A binder for this site on a winged helix-turn-helix transcriptional regulator had to reconcile several kinds of chemistry. Charged side chains lay among nonpolar ones and exposed backbone, across helices, strands and loops. Burying a polar group costs it its water, so covering such a surface means supplying partners as well as matching shape.

The target sequence: MSKKIEISLDEINEYSRALHCPTRWRIIRLLADGNKPTKEIRNHLGEGCHSTGKQNLYYHLSELSSAGIIEMANYREEGGGAPEKVWELAVEQITVDLLKGELKDDCDN

The starting binder, a 115-residue nanobody: EVQLVESGGGLVQAGESLRLSCAASGSTSAPHRTGWYRQPPGKQREGVAAIRRKRAKEYAESVKGRFAISKANAKNTVYLQMNSLRPEDTAVYYCKVNASGDLYWGQGTQVTVSS

Here is the predicted structure of the unmutated complex.
């Protein structure tokens, strides 16, 4: 399946909230190179100005995954440790059709 | 814990239609993406269609224009309408849900299309 989606204006707030943060842009770029476990994402972020603590990383991953920009691909077993979530980029391109869709209140099901 | 139940599979003739259903039960955050995947005989599982929480839709090129994914508002149910079925659409069809950074699969439903 393509990782390119078309959305209408009533959907844009969900994506813009997830995409406002430059640290999350870095996470997106890391995952464009291939699926990565949480520890690997943290290690890459710790190499520059986007370094973050564990709780902040979980928040960033949560914001991206709740918008469906990233998602869990599988668990990976570490030798001698608990299984680790492996993340995948689920969206590479968003196109907004300004004239498509109905004008209504934001009522999710 | 989320449980997914697929239904609507069966044996049909080429050119006919089927409608698959994926009903979600259990407690969870609302799904961000629900998708249909299929595993043809002797092949790897492949993506077919997906629908996002705000109803953005994705299709594999091989089914575009023939299959339609949709979602029932109050029923936690996602449908796959499969029209103009071909023998190469024969596969086990699986529902997949991504929610709250977790991944859930259904048990699958068989679709067989005879020529």
């Amino acid at each position: 399946m393509s990782k390119k989606i078309e959305i209408s204006l009533d959907e844009i707030n969900e994506y813009s909230r997830a995409l406002h943060c430059p640290t999350r842009w870095r996470i997106i770029r890391l995952l464009a190179d291939g699926n990565k476990p949480t520890k690997e994402i943290r290690n890459h972020l710790g190499e520059g100005c986007h370094s973050t603590g564990k709780q902040n990383l979980y928040y960033h991953l949560s914001e991206l995954s709740s918008a469906g920009i990233i998602e869990m691909a599988n668990y990976r077993e570490e030798g001698g440790g608990a299984p680790e979530k492996v993340w995948e980029l689920a969206v590479e391109q968003i196109t907004v059709d300004l004239l498509k869709g109905e004008l209504k209140d934001d009522c999710d099901n | 814990e989320v449980q997914l139940v697929e239904s609507g599979g069966g044996l049909v003739q080429a050119g006919e239609s089927l409608r698959l259903s994926c009903a979600a039960s259990g407690s969870t955050s609302a799904p961000h993406r629900t998708g249909w995947y299929r595993q043809p005989p002797g092949k790897q599982r492949e993506g077919v269609a997906a629908i996002r929480r705000k109803r953005a839709k994705e299709y594999a090129e091989s089914v575009k224009g023939r299959f339609a994914i949709s979602k029932a508002n109050a029923k936690n149910t996602v449908y796959l309408q499969m029209n103009s079925l071909r023998p190469e659409d024969t596969a086990v069809y699986y529902c997949k849900v991504n929610a709250s950074g977790d991944l859930y699969w259904g048990q699958g439903t068989q679709v067989t299309v005879s020529s």

All structures and effects described here come from computed predictions, not measurements. Numbering runs sequentially along each chain, not by an antibody scheme, and every swap was in the binder.

At the start, the binder's CDR1 loop reached target G68 and E71. CDR2 covered the target's N-terminal region, with R52 also hydrogen bonding to the backbone of target G68 and A90, while CDR3 met target E71, M72 and K85.

The first variant combined R33S, R55V and N98G. R33 in CDR1 had formed a salt bridge with target E71, N98 in CDR3 had rested against the same glutamate, and R55 in CDR2 had no stable partner. The predicted loss was large, and no reliable complex emerged. Stripping two partners from E71 was a plausible cause.

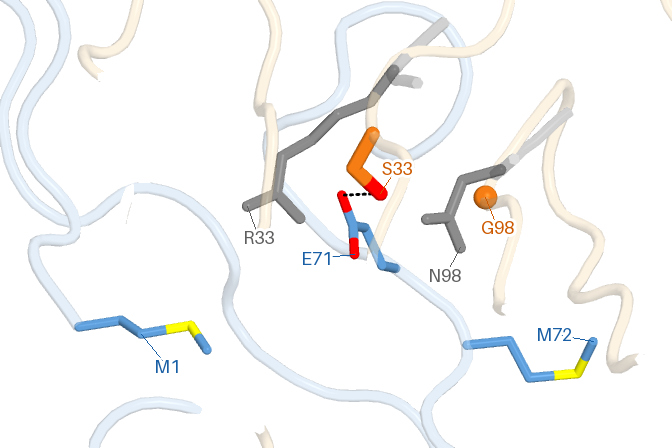
R33S and N98G near target M1, E71 and M72, with old side chains gray, new ones orange and target residues blue. The close-ups each come from a single predicted structure, whose polar contacts are dashed; the description keeps to bonds found in a majority of the models.

Next came R33H, A50Q and G101P. R33 had paired with target E71, A50 had touched target M1, and the backbone of G101 had hydrogen bonded to target K85. Together these swaps were predicted to be severely damaging, leaving the binder's placement uncertain. Histidine is shorter than arginine and usually neutral, and proline restricts the backbone, so either could have disrupted a polar contact.

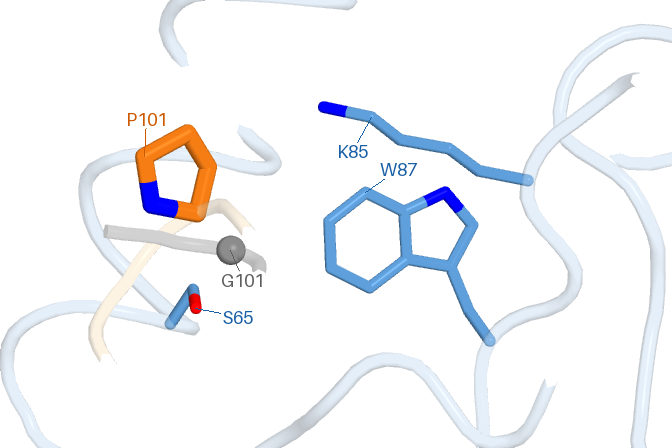
G101P with target S65, K85 and W87.

P31I and L103F altered a CDR1 proline without lasting target contact and a CDR3 leucine lying against target M72. This pair was predicted to strengthen binding and became the best design so far. I31 still had no regular partner, but F103 spread across target M72, A73 and N74, although binder D102 lost its salt bridge to target K85. The broad ring probably covered the strand better, though an indirect contribution from I31 remained possible.

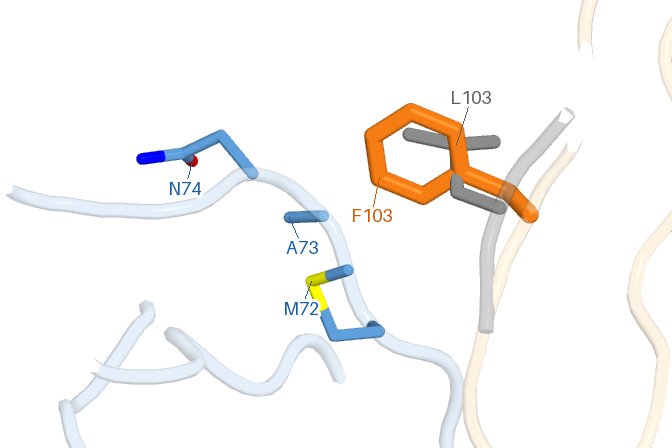
L103F beside target M72, A73 and N74.

On that background came A50V, Y59L and D102E. A50 had contacted target M1, Y59 had grazed target M1 and S2, and D102 now hydrogen bonded to target Y75. A large predicted loss followed, with no dependable binding geometry. Valine may have crowded M1, or the longer acid may have missed Y75, but the causes could not be separated.

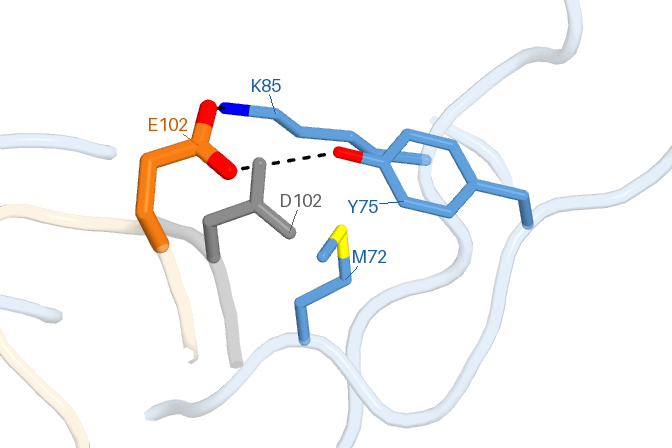
D102E near target M72, Y75 and K85.

Another variant carried H32R, R33N and E58K. H32 had hydrogen bonded to the backbone of target S65 and leaned on target G68, R33 had bridged to target E71, and E58 had lain against target I5. Binding was predicted to weaken sharply, and no arrangement could be trusted. The positive charge added at 32 evidently did not make up for the combined disruption, which included a charge reversal at 58.

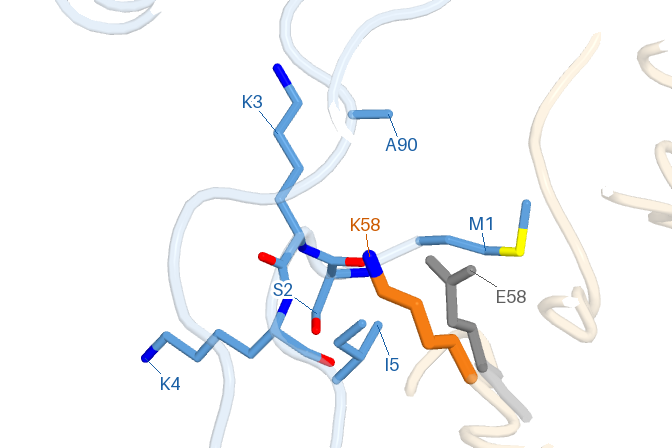
E58K, with the variant laid onto the earlier design's pose, near target M1, S2, K3, K4, I5 and A90.

H32K and F103Y replaced the histidine at target S65 and G68 and the ring on target M72, A73 and N74. The pair was predicted to be tolerated, without improvement, and was not kept. Y103 covered the same three residues, K32 only brushed target S66, and binder K54 gained a salt bridge to target E14. The strand apparently had room for a hydroxyl, and the new bridge may have offset the lost histidine contacts.

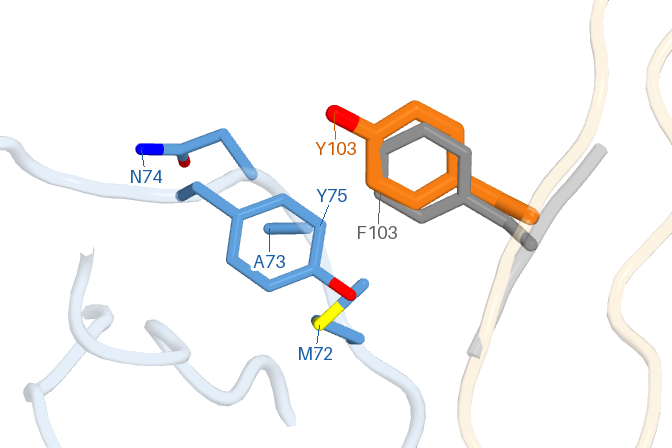
F103Y with target M72, A73, N74 and Y75.

Y59D, S100V and G101R were then tested together. Y59 had skimmed target M1 and S2, while S100 had lightly touched target K85 and G101 had bonded to it through its backbone. The combination was predicted to be damaging. Yet V100 packed against target S62 and S66 and made a backbone hydrogen bond to target S65, while D59 and R101 kept the old contacts. These contacts did not explain the loss, though arginine near K85 might have brought repulsion.

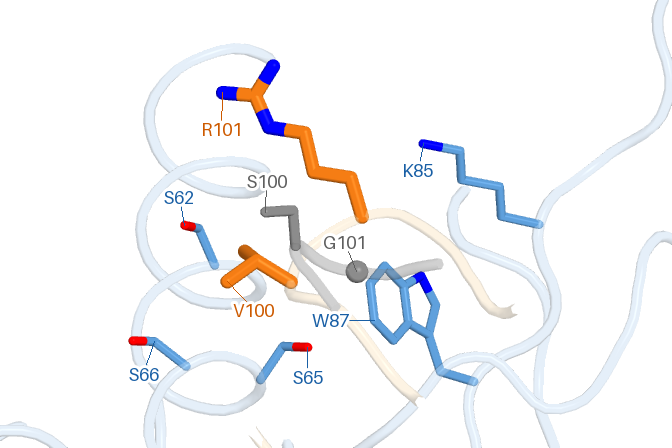
G101R and S100V among target S62, S65, S66, K85 and W87.

Within CDR3, N98H, S100N and F103N changed the residues resting on target E71, grazing target K85 and covering target M72 to N74, respectively. The result was a heavy predicted loss, with no credible docking. A small polar amide was probably a poor substitute for the ring at 103, although the other swaps could also have contributed.

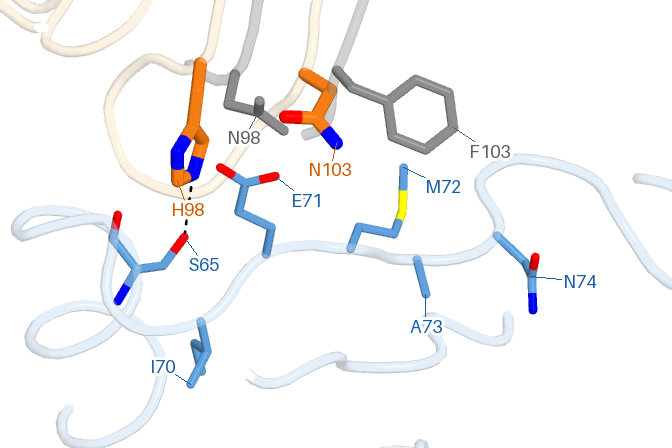
N98H and F103N near target S65 and I70 to N74.

The next variant introduced K54L, Y59F and S100P. K54 had lain against target E11, with Y59 only just reaching target M1 and S2, and S100 only just reaching target K85. These swaps were predicted to be advantageous, and all were carried forward. L54 contacted target E11 and E14, P100 settled against target S65 and S66, F59 still brushed target M1, and binder H32 added contact with target E71. Proline may have steadied CDR3 while leucine covered the glutamates' nonpolar stems.

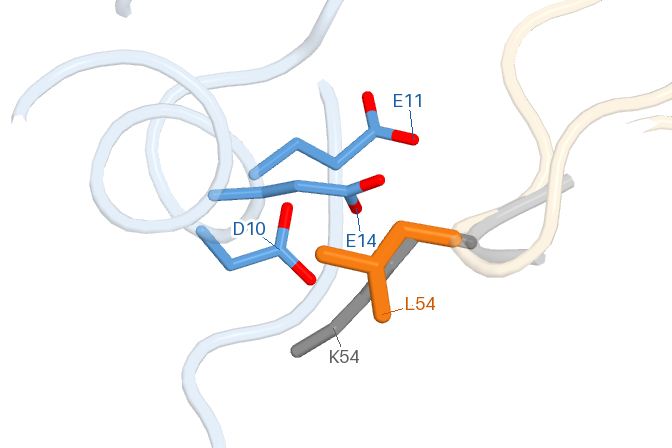
K54L beside target D10, E11 and E14.

H32Y, R33Q and F103W followed. H32 had contacted target S65, G68 and E71, R33 had paired with target E71, and F103 had covered target M72 to N74. The predictions showed much weaker binding and no settled complex. Glutamine could not reproduce a salt bridge, and the larger rings may have been hard to accommodate.

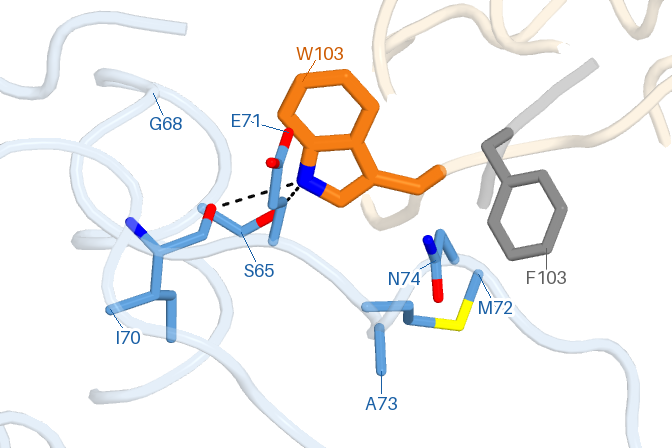
F103W with target S65, G68 and I70 to N74.

A50S, R55K and G101N altered the contact with target M1, a glancing touch on target E11 and the backbone bond to target K85. The predicted effect was neutral, so the best design so far stood. S50 and K55 kept their contacts, while N101 traded the bond for light touches on target M72, Y75, K85 and W87. Elsewhere, binder L54 reached target Y15, and binder E58 reached target M1 and the backbone of target K3, perhaps compensating.

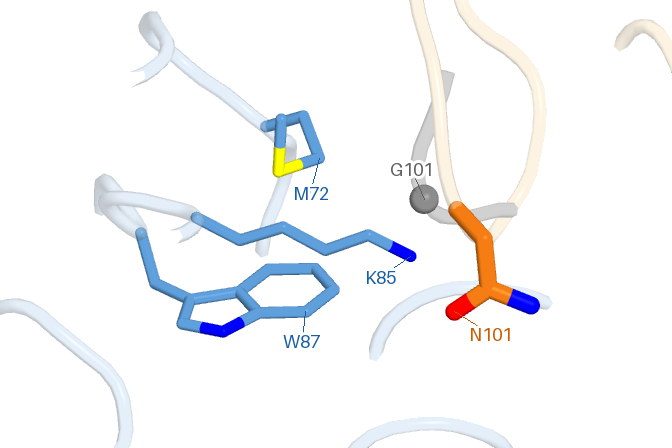
G101N near target M72, K85 and W87.

H32N, L54G and G101L came next. H32 had engaged target S65, G68 and E71, L54 had covered target E11 and E14, and G101 had bonded to target K85. The set was predicted to be tolerated but offered no gain and was dropped. N32 preserved the hydrogen bond to target S65 and touched target S66, G54 scarcely reached the glutamates, and L101 packed against target W87. That nonpolar contact may have balanced the losses, or bulk at 54 may have mattered little.

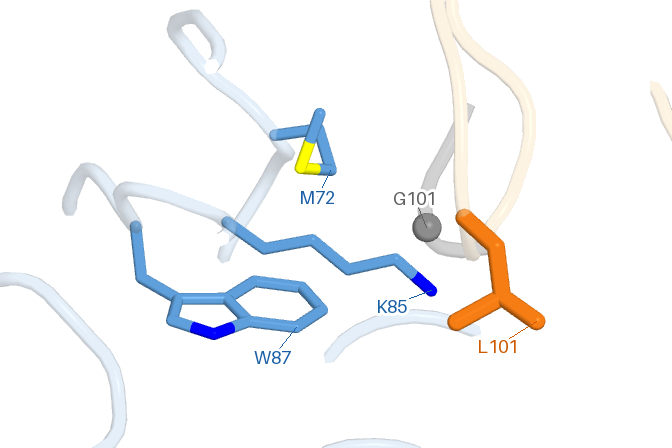
G101L with target M72, K85 and W87.

A further variant combined L54I, R55Y and F103R. L54 had rested on target E11 and E14, R55 had grazed target E11, and F103 had lain along target M72 to N74. It was predicted to be highly damaging, and its orientation was unresolved. A flexible, charged arginine probably suited the strand less than a ring did, though branching at 54 or a ring at 55 could also have interfered.

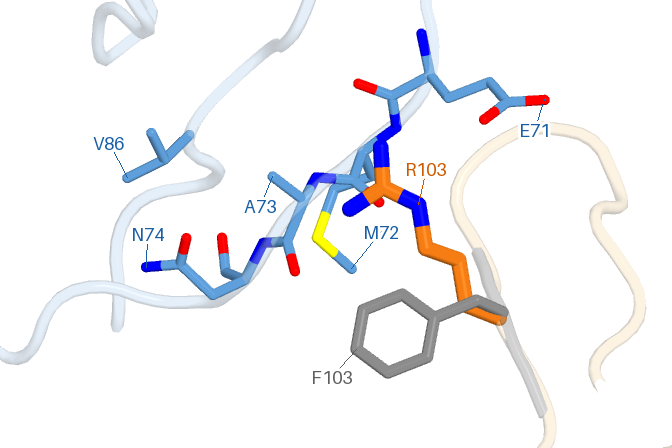
F103R, with the variant laid onto the earlier design's pose, near target E71 to N74 and V86.

A56R and F103V changed a CDR2 alanine that lightly touched target I5, E6, I7 and E11, and the ring over target M72 to N74. Predicted binding fell steeply, with no believable complex. Arginine may have been too large for that close approach, and valine too short to cover the strand.

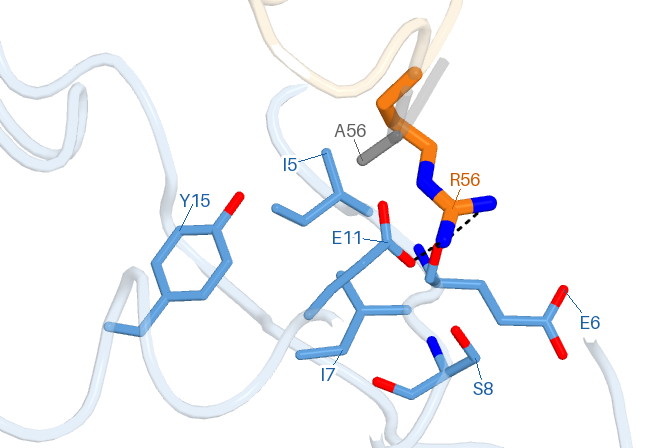
A56R among target I5 to S8, E11 and Y15.

R33K, E58Y and N98R replaced the salt bridge partner of target E71, the residue against target I5 and the asparagine resting on target E71. This brought a large predicted loss and no well-defined pose, despite keeping a positive charge at 33. Arginine's forked geometry may have mattered there, but bulk at 58 or 98 was an equally possible cause.

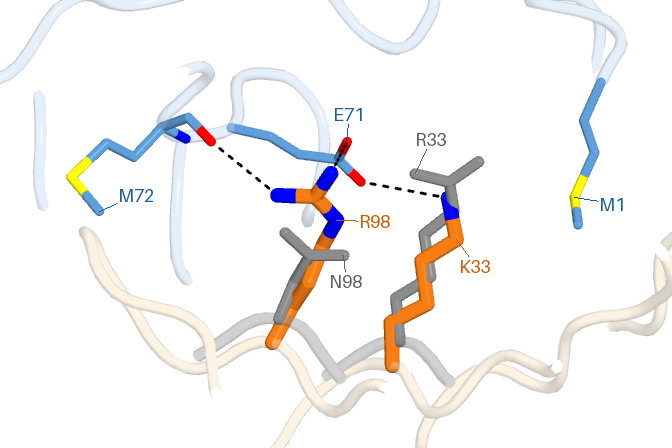
N98R and R33K near target M1, E71 and M72.

L54A, R55S and E58D shortened CDR2 side chains that had covered target E11 and E14, brushed target E11 and touched target I5, respectively. They were predicted to strengthen binding and were kept. A54 met target E11 and Y15, S55 still grazed target E11, and D58 packed against target M1 and S2, hydrogen bonding to the latter's backbone. Binder A56 now pressed on target I5. Binder R52 gained a bond to the backbone of target A90 and lost one to target G68, while binder Y37 left target M1. Smaller side chains may have let the loop sit closer.

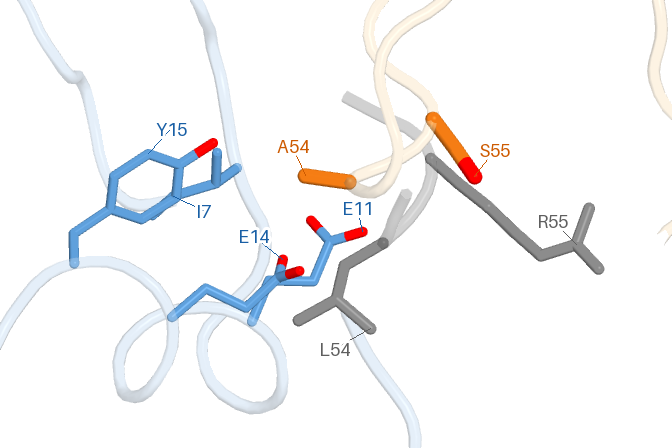
L54A and R55S beside target I7, E11, E14 and Y15.

That variant was the best overall, carrying P31I, K54A, R55S, E58D, Y59F, S100P and L103F relative to the start. Its predicted gain was large, although confidence in the modelled interface was only moderate.

The final sequence: EVQLVESGGGLVQAGESLRLSCAASGSTSAIHRTGWYRQPPGKQREGVAAIRRASAKDFAESVKGRFAISKANAKNTVYLQMNSLRPEDTAVYYCKVNAPGDFYWGQGTQVTVSS

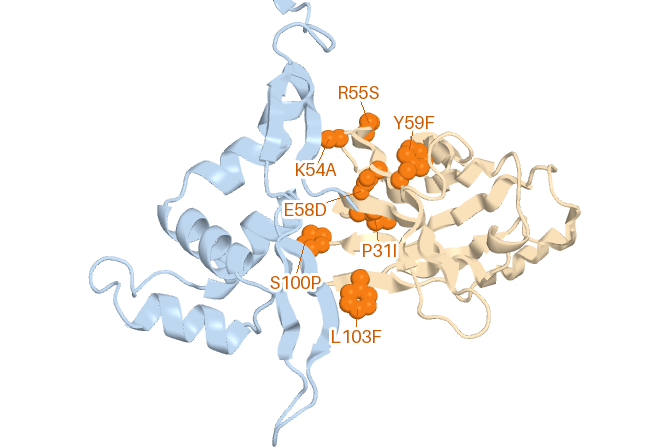
The whole final complex, with the target pale blue, the binder pale orange and side chains differing from the start as orange spheres.

The predictions favored a binder with R33 and N98 against target E71 and a six-membered aromatic ring at 103, phenylalanine or tyrosine, on the strand around target M72. They favored compact residues at binder 50, 54, 55 and 56, aspartate at 58 by the target's N-terminus, and proline at 100 against target S65 and S66. Binder R52, reaching target I5 and A90, and R53, reaching target E14 and S66, completed the interface but were never varied. Binder 32 and 101 accepted some substitutions.

The predictions argued against replacing R33 or N98, adding bulk at 50, 56 or 58, and putting valine, asparagine, arginine or tryptophan at 103. Because every variant combined swaps, these remained inferences from recurring patterns and mixed changes. Overall, the modelled site preferred paired charges, a flat ring on its strand and small side chains where the binder came close.